Engineer: The target is UPF0434 protein YM304_28480 from Actinomycetota, or possibly one domain of it: MTLSADLLSILACPDDHGPLYYIESESVLYNPRLTRTYAVRDGIPVMLIDEATTVDAAEHDRLMQIVESDGIAPTFAD

The starting nanobody is: QVQLVESGGGSVQAGGSLRLSCAASGSTSSIKMSGWFRQAPGKEREGVAALIVIINVAYYADSVKGRFTVSLDNAKNTVYLQMNSLKPEDTALYYCAASRKLRPLKFLDDEFDYWGQGTQVTVSA

Backbone model:
Amino acid sequence: MTLSADLLSILACPDDHGPLYYIESESVLYNPRLTRTYAVRDGIPVMLIDEATTVDAAEHDRLMQIVESDGIAPTFAD
Amino acid sequence: QVQLVESGGGSVQAGGSLRLSCAASGSTSSIKMSGWFRQAPGKEREGVAALIVIINVAYYADSVKGRFTVSLDNAKNTVYLQMNSLKPEDTALYYCAASRKLRPLKFLDDEFDYWGQGTQVTVSA
């Protein structure tokens, strides 16, 4: 199953309910506010706080560089 | 058409648990989201939880996160709301709802297509 544009347009962080960045090359949905990644496995997001990975500042900067260079929009506007 | 029937409501002491059920019948294959809503006397109806059916992803209002859990039994076309560590402020009429459209999760809006009759949950101090 593939994440459709319609589905992506409503996906929110399960913790703070804010928008996420789908970084397809990294197979994650990224929350830059909590510096947290949620895995996407075979097109299915793993939206569980307990299974999320918190990243450090260097990894945050790297992920946001991809977001900027690829023109990735958040799942919805805040 | 889809019909939704809630069950499992009742009275419980604070700290207790209840499990609500929402049995769906009719053309249920068209449903993309389900939700649980509640309305206490004198208050607006509020979203409690939502489930994106096809990817089985659930979202919760902050007031219930960590205490309530949504689950889906596809074989029975039934969605459950497990309510643990209940508080008096959880007292409300609980509705299940279903939508043929993906709905904004940030706002937990209540423009769902189908609604159950509601089941009363009362939590004593």

Analyst: Every structure and every change in binding here is a prediction, not a measurement.

Engineer: Numbering straight along each chain, what does changing the binder's isoleucine 52 to proline do?

Analyst: Predicted binding is reduced. Ile52, in CDR2, rests against Ile10 in a target helix, and with proline the complex has no reliable placement. Proline has less reach and restricts the backbone, either of which could disturb that hydrophobic contact. The starting sequence remains the working design.

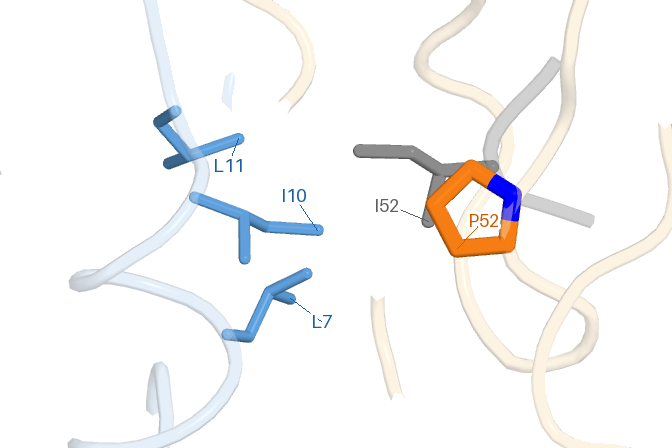
Isoleucine 52 to proline near target Leu7, Ile10 and Leu11, with the old side chain gray, the new one orange and target residues blue. Each close-up shows one of several predicted models, with close polar atoms joined by dashes; a bond that most other predictions lack is treated as absent in the text.

Engineer: What about tyrosine 59 to valine, also in CDR2?

Analyst: That variant is expected to be a much weaker binder. Tyr59 lies against Ala12 and Pro14 in a target loop and hydrogen bonds to the Ala12 backbone. Valine has neither the ring nor the hydroxyl for this, and no dependable binding mode emerges.

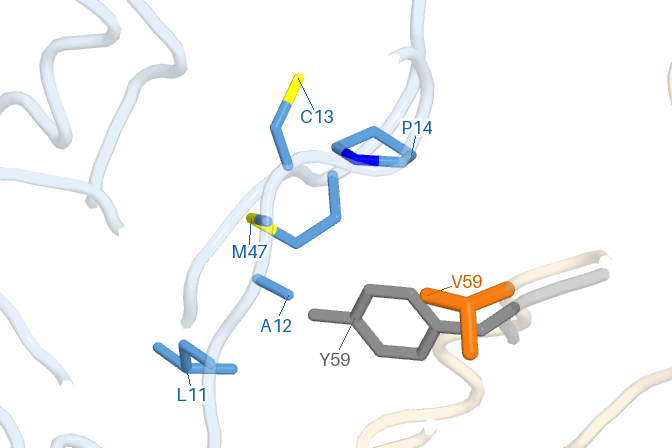
Tyrosine 59 to valine, with target Ala12, Pro14 and their neighbors.

Engineer: And leucine 105 to methionine, in CDR3?

Analyst: Predicted binding is essentially unchanged. Leu105 contacts the target's Ile10. Methionine keeps that contact, reaches Ala12 and shows a backbone-to-backbone hydrogen bond with Ile10. The additions bring no evident benefit, so leucine stays.

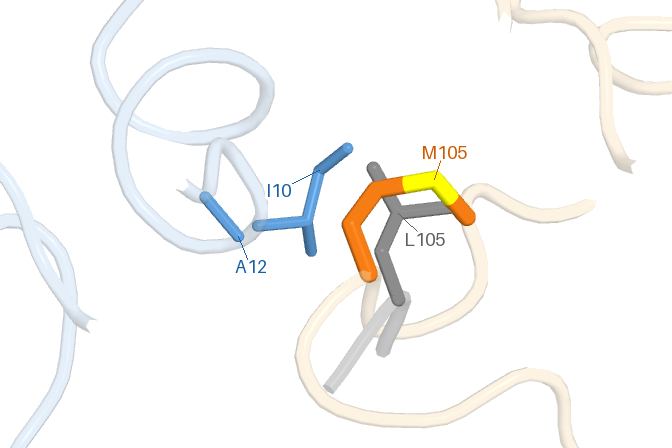
Leucine 105 to methionine beside target Ile10 and Ala12.

Engineer: Next door, how does proline 104 to arginine fare?

Analyst: The modelled interaction gets stronger. Pro104 only grazes the target's Ile10, whereas arginine lies against Ile10 and Phe76 and forms a salt bridge with Asp78. A long side chain with a positive tip plausibly suits this greasy surface with an acid beside it. Although binder Ile54 and Ile55 lose touch with target Met1, this becomes the working design.

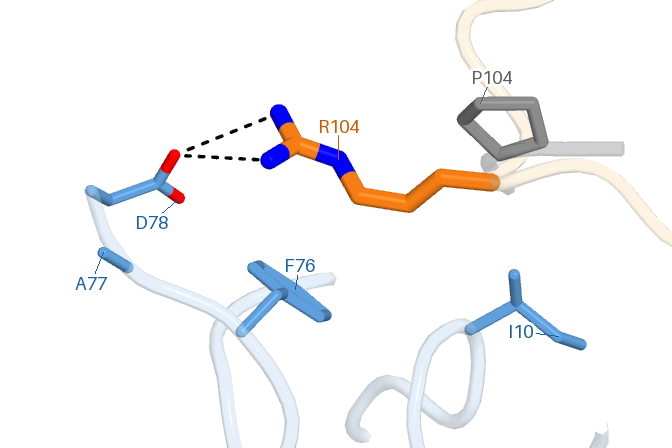
Proline 104 to arginine, with target Ile10, Phe76, Ala77 and Asp78.

Engineer: With that in place, what about tyrosine 59 to leucine?

Analyst: It is a far poorer predicted binder, with no convincing placement on the target. Leucine is longer than valine but still cannot hydrogen bond to the target's Ala12 backbone or offer Pro14 a flat ring. Hydrophobic bulk alone seems insufficient.

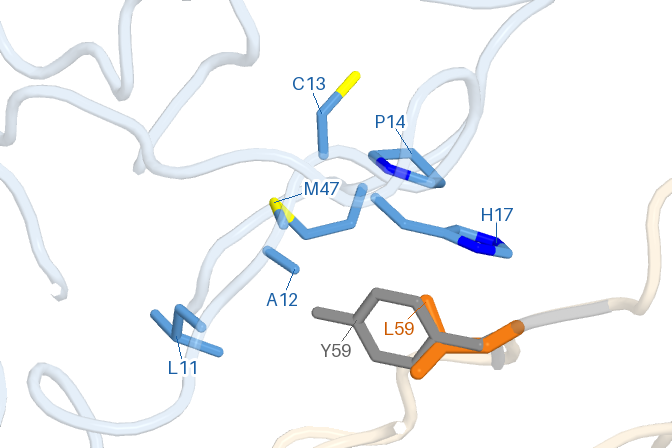
Tyrosine 59 to leucine, overlaid on the earlier pose near target Ala12, Pro14 and His17.

Engineer: What happens with isoleucine 55 to aspartate, in CDR2?

Analyst: This mutation is predicted to impair binding severely. Ile55 sits against the target's Leu7 and Pro45, and with aspartate the position of the binder becomes uncertain. Putting a charge against those nonpolar side chains probably costs it water with no partner in return.

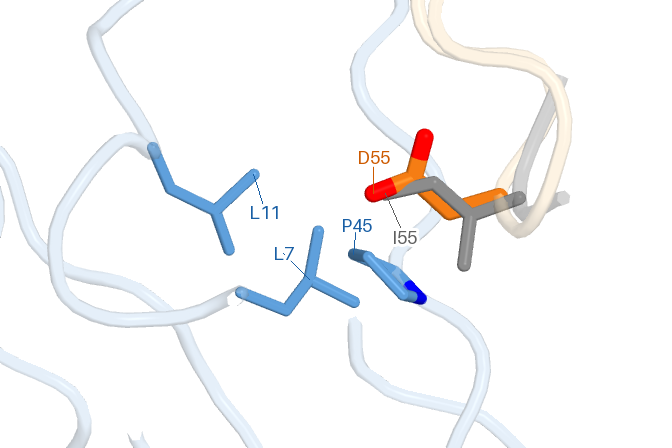
Isoleucine 55 to aspartate, overlaid on the earlier pose near target Leu7, Leu11 and Pro45.

Engineer: How about phenylalanine 107 to tyrosine, in CDR3?

Analyst: The modelled interaction gets weaker. Phe107 just brushes the target's His17, and tyrosine makes no consistent contact. So small a difference hardly explains the result. Phenylalanine stays.

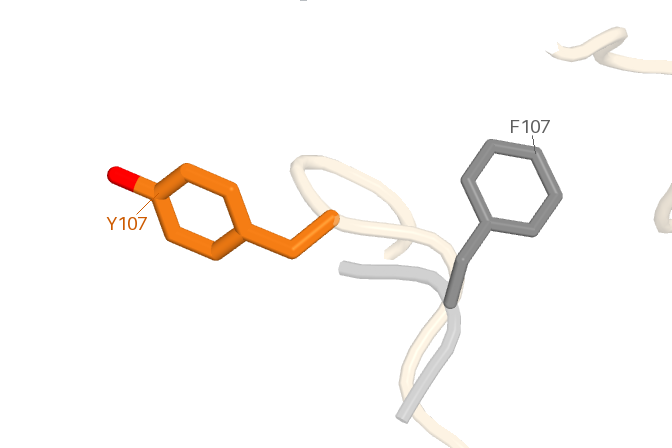
Phenylalanine 107 to tyrosine, with the old binder overlaid on the new pose and no target residue close enough to draw.

Engineer: And reversing a CDR3 charge, lysine 101 to glutamate?

Analyst: Predicted binding is improved, and Glu101 joins the working design. Neither side chain holds a lasting contact with the target, so the contacts give no reason. An effect on the loop's own shape is possible, but that is a guess.

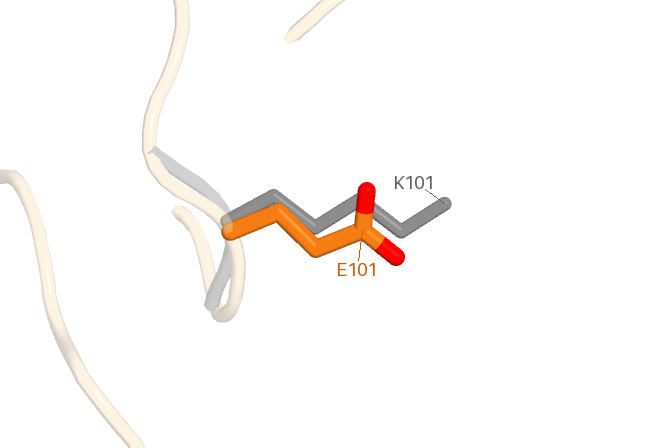
Lysine 101 to glutamate, with no target residue close enough to draw.

Engineer: What if isoleucine 52 to leucine, valine 57 to tryptophan and arginine 104 to methionine come together?

Analyst: The combination is expected to be a much weaker binder. In the working design, Ile52 meets the target's Ile10, Val57 meets Met47, and Arg104 meets Ile10 and Phe76. The variant has no trustworthy pose. Tryptophan might crowd Met47, leucine branches differently and methionine removes a charge, but the blame cannot be assigned. None is kept.

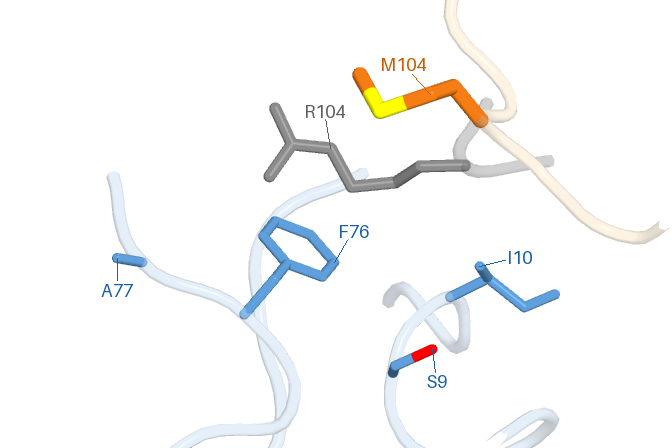
Arginine 104 to methionine, overlaid on the earlier pose near target Ser9, Ile10, Phe76 and Ala77.

Engineer: What does leucine 102 to tyrosine do in CDR3?

Analyst: It makes a better predicted binder. In the working design, Leu102 touches Asp6 and Leu7 on the target helix. Tyrosine holds both and extends to Ile10, so its broad ring probably covers that face more fully. Tyr102 is carried forward.

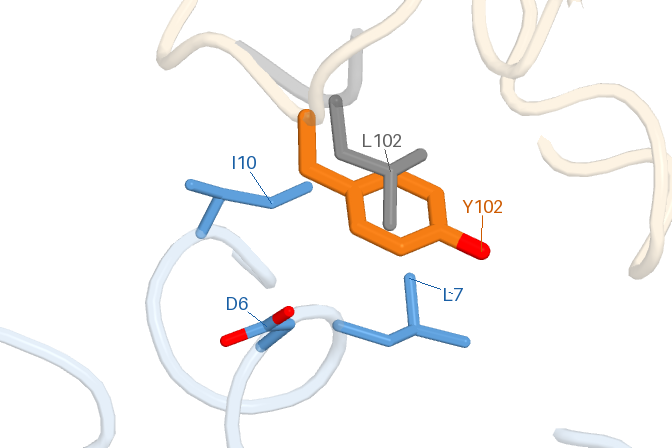
Leucine 102 to tyrosine beside target Asp6, Leu7 and Ile10.

Engineer: And aspartate 110 to serine, further along that loop?

Analyst: Predicted binding stays about the same. Neither residue engages the target consistently, which fits a charge that matters little here. The working design keeps aspartate.

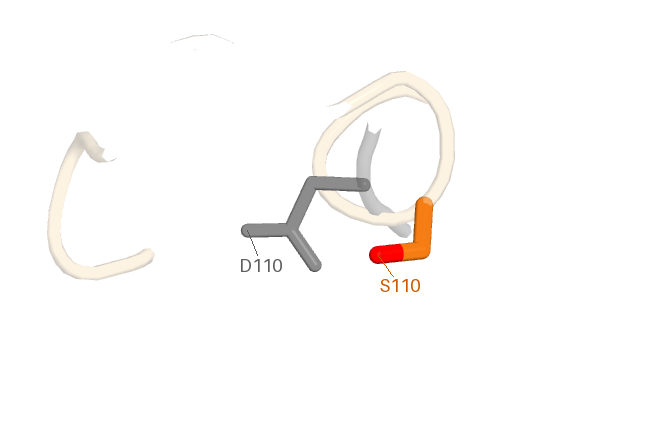
Aspartate 110 to serine, with no target residue close enough to draw.

Engineer: How does isoleucine 55 to lysine compare?

Analyst: Predicted binding is sharply reduced. Ile55 now contacts the target's Met1 again, along with Leu7 and Pro45, while the lysine variant finds no reliable pose. Both signs of charge fare badly, which suggests this patch needs a nonpolar partner.

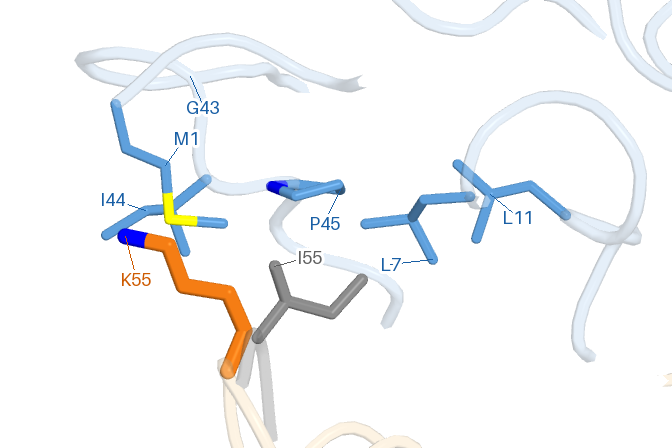
Isoleucine 55 to lysine, overlaid on the earlier pose near target Met1, Leu7 and Pro45.

Engineer: What about tyrosine 59 to phenylalanine?

Analyst: The modelled interaction gets much weaker. The ring still meets the target's Pro14 and also touches Met47, but the hydrogen bond and packing with Ala12 are gone. Binder Asp62 gains a hydrogen bond to target His17, while binder Tyr60 loses its backbone bond to that residue and Ile55 leaves Met1. Since only the hydroxyl is removed, it likely holds this region in register. Tyrosine stays.

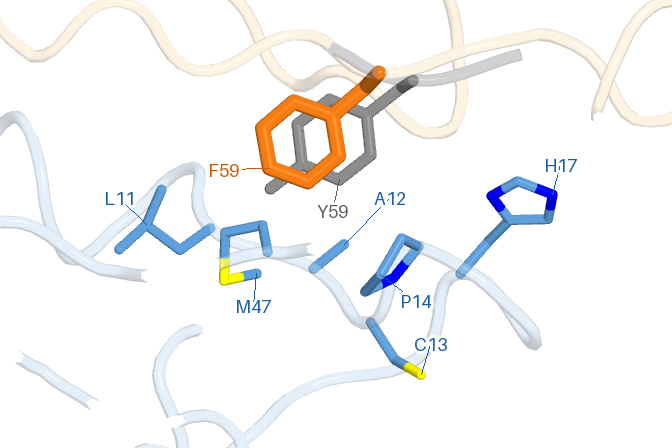
Tyrosine 59 to phenylalanine, with target Ala12, Pro14, His17 and Met47.

Engineer: And isoleucine 55 to threonine?

Analyst: That is a far poorer predicted binder too. Threonine keeps the target's Pro45 but loses Met1 and Leu7. It branches like isoleucine yet is shorter and more polar, so avoiding charge is apparently not enough. The site seems to need hydrophobic reach.

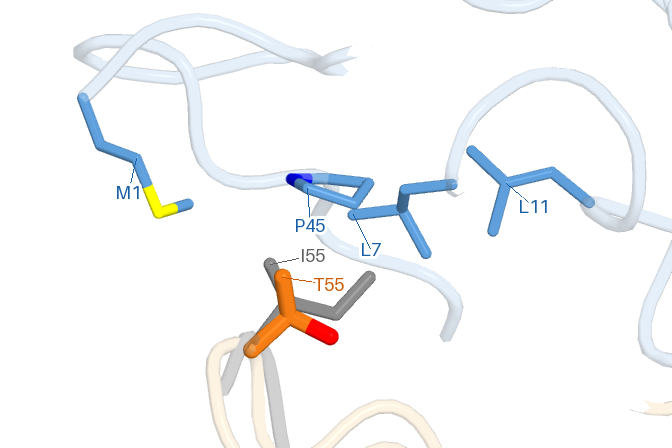
Isoleucine 55 to threonine among target Met1, Leu7, Leu11 and Pro45.

Engineer: What comes of tyrosine 59 to serine?

Analyst: It is predicted to impair binding greatly. Serine gives up the target's Ala12 and Pro14 and makes no stable contact, presumably because its hydroxyl falls short. Binder Lys65 picks up a hydrogen bond to target His17, but the links from Tyr60 to His17 and from Ile55 to Met1 disappear. The mutation is set aside.

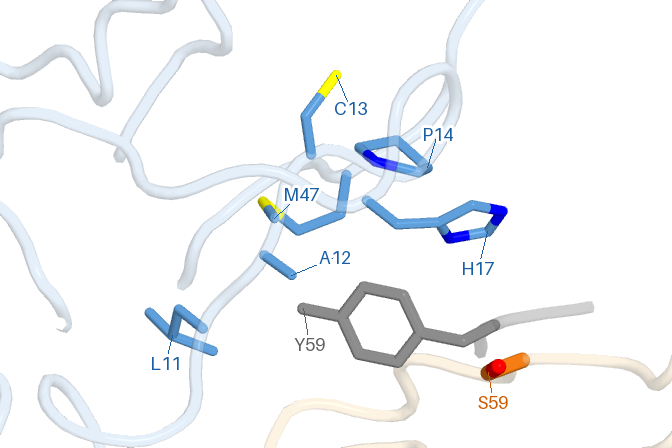
Tyrosine 59 to serine, with target Ala12, Pro14 and His17.

Engineer: How about methionine 33 to glutamine, valine 57 to alanine and aspartate 110 to serine together?

Analyst: This variant is expected to be a stronger binder, and all three enter the working design. In CDR1, Gln33 lightly touches the target's Ile10, where methionine had no regular contact. Ala57 still meets Met47 despite being smaller, and position 110 stays out of contact. Ser110 alone made little difference, which points toward the other mutations or the combination, but no single one can take the credit.

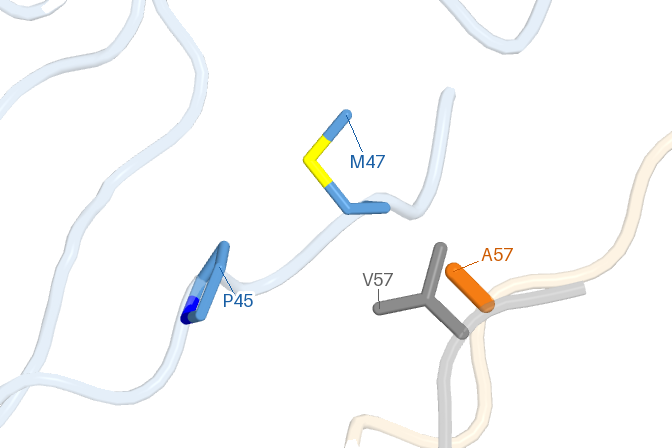
Valine 57 to alanine near target Pro45 and Met47.

Engineer: And tyrosine 59 to glutamate?

Analyst: Predicted binding is greatly reduced, and no credible pose remains. A charged glutamate cannot donate a hydrogen bond to the target's Ala12 backbone and has no ring to lay against Pro14. As with the other replacements, the likely problem is losing a ring and hydroxyl that work together.

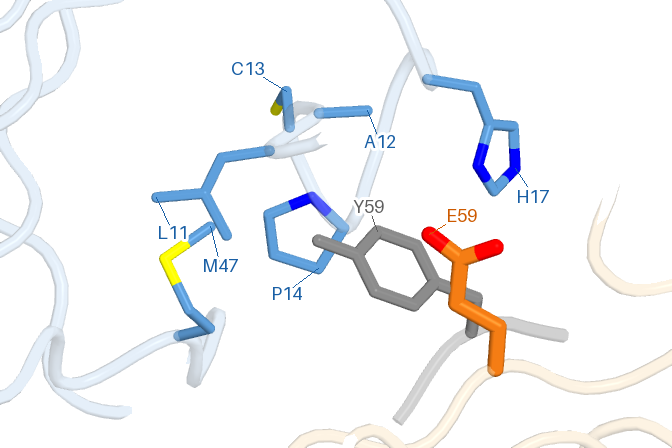
Tyrosine 59 to glutamate, with target Ala12, Pro14, His17 and Met47.

Engineer: Which design comes out best overall?

Analyst: The working design with Gln33, Ala57, Glu101, Tyr102, Arg104 and Ser110. It is a far better predicted binder than the start, and its interface is modelled with confidence. Its sequence is: QVQLVESGGGSVQAGGSLRLSCAASGSTSSIKQSGWFRQAPGKEREGVAALIVIINAAYYADSVKGRFTVSLDNAKNTVYLQMNSLKPEDTALYYCAASREYRRLKFLDSEFDYWGQGTQVTVSA

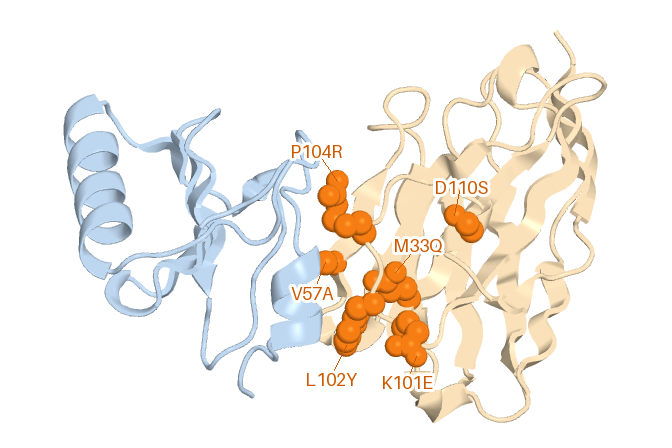
The whole final complex, with the target pale blue, the binder pale orange and side chains that differ from the start as orange spheres.

Engineer: So what does this target want from a binder?

Analyst: The predictions favor hydrophobic cover for the target's Leu7 and Ile10, supplied by binder Ile52 and the ring of Tyr102, with Ile55 spanning target Met1, Leu7 and Pro45. They favor tyrosine at 59, whose ring meets target Pro14 while its hydroxyl reaches the Ala12 backbone. Beside it, binder Tyr60 and Lys65 hydrogen bond to target His17 and Asp15. At 104, a long, positive arginine suits target Ile10, Phe76 and Asp78.

Alanine is enough at 57 to touch target Met47, position 105 accepts leucine or methionine, and glutamate is preferred to lysine at 101 for reasons that remain unclear. The predictions argue against proline at 52, charged or small polar residues at 55, tyrosine in place of Phe107, and replacing Tyr59, even with phenylalanine.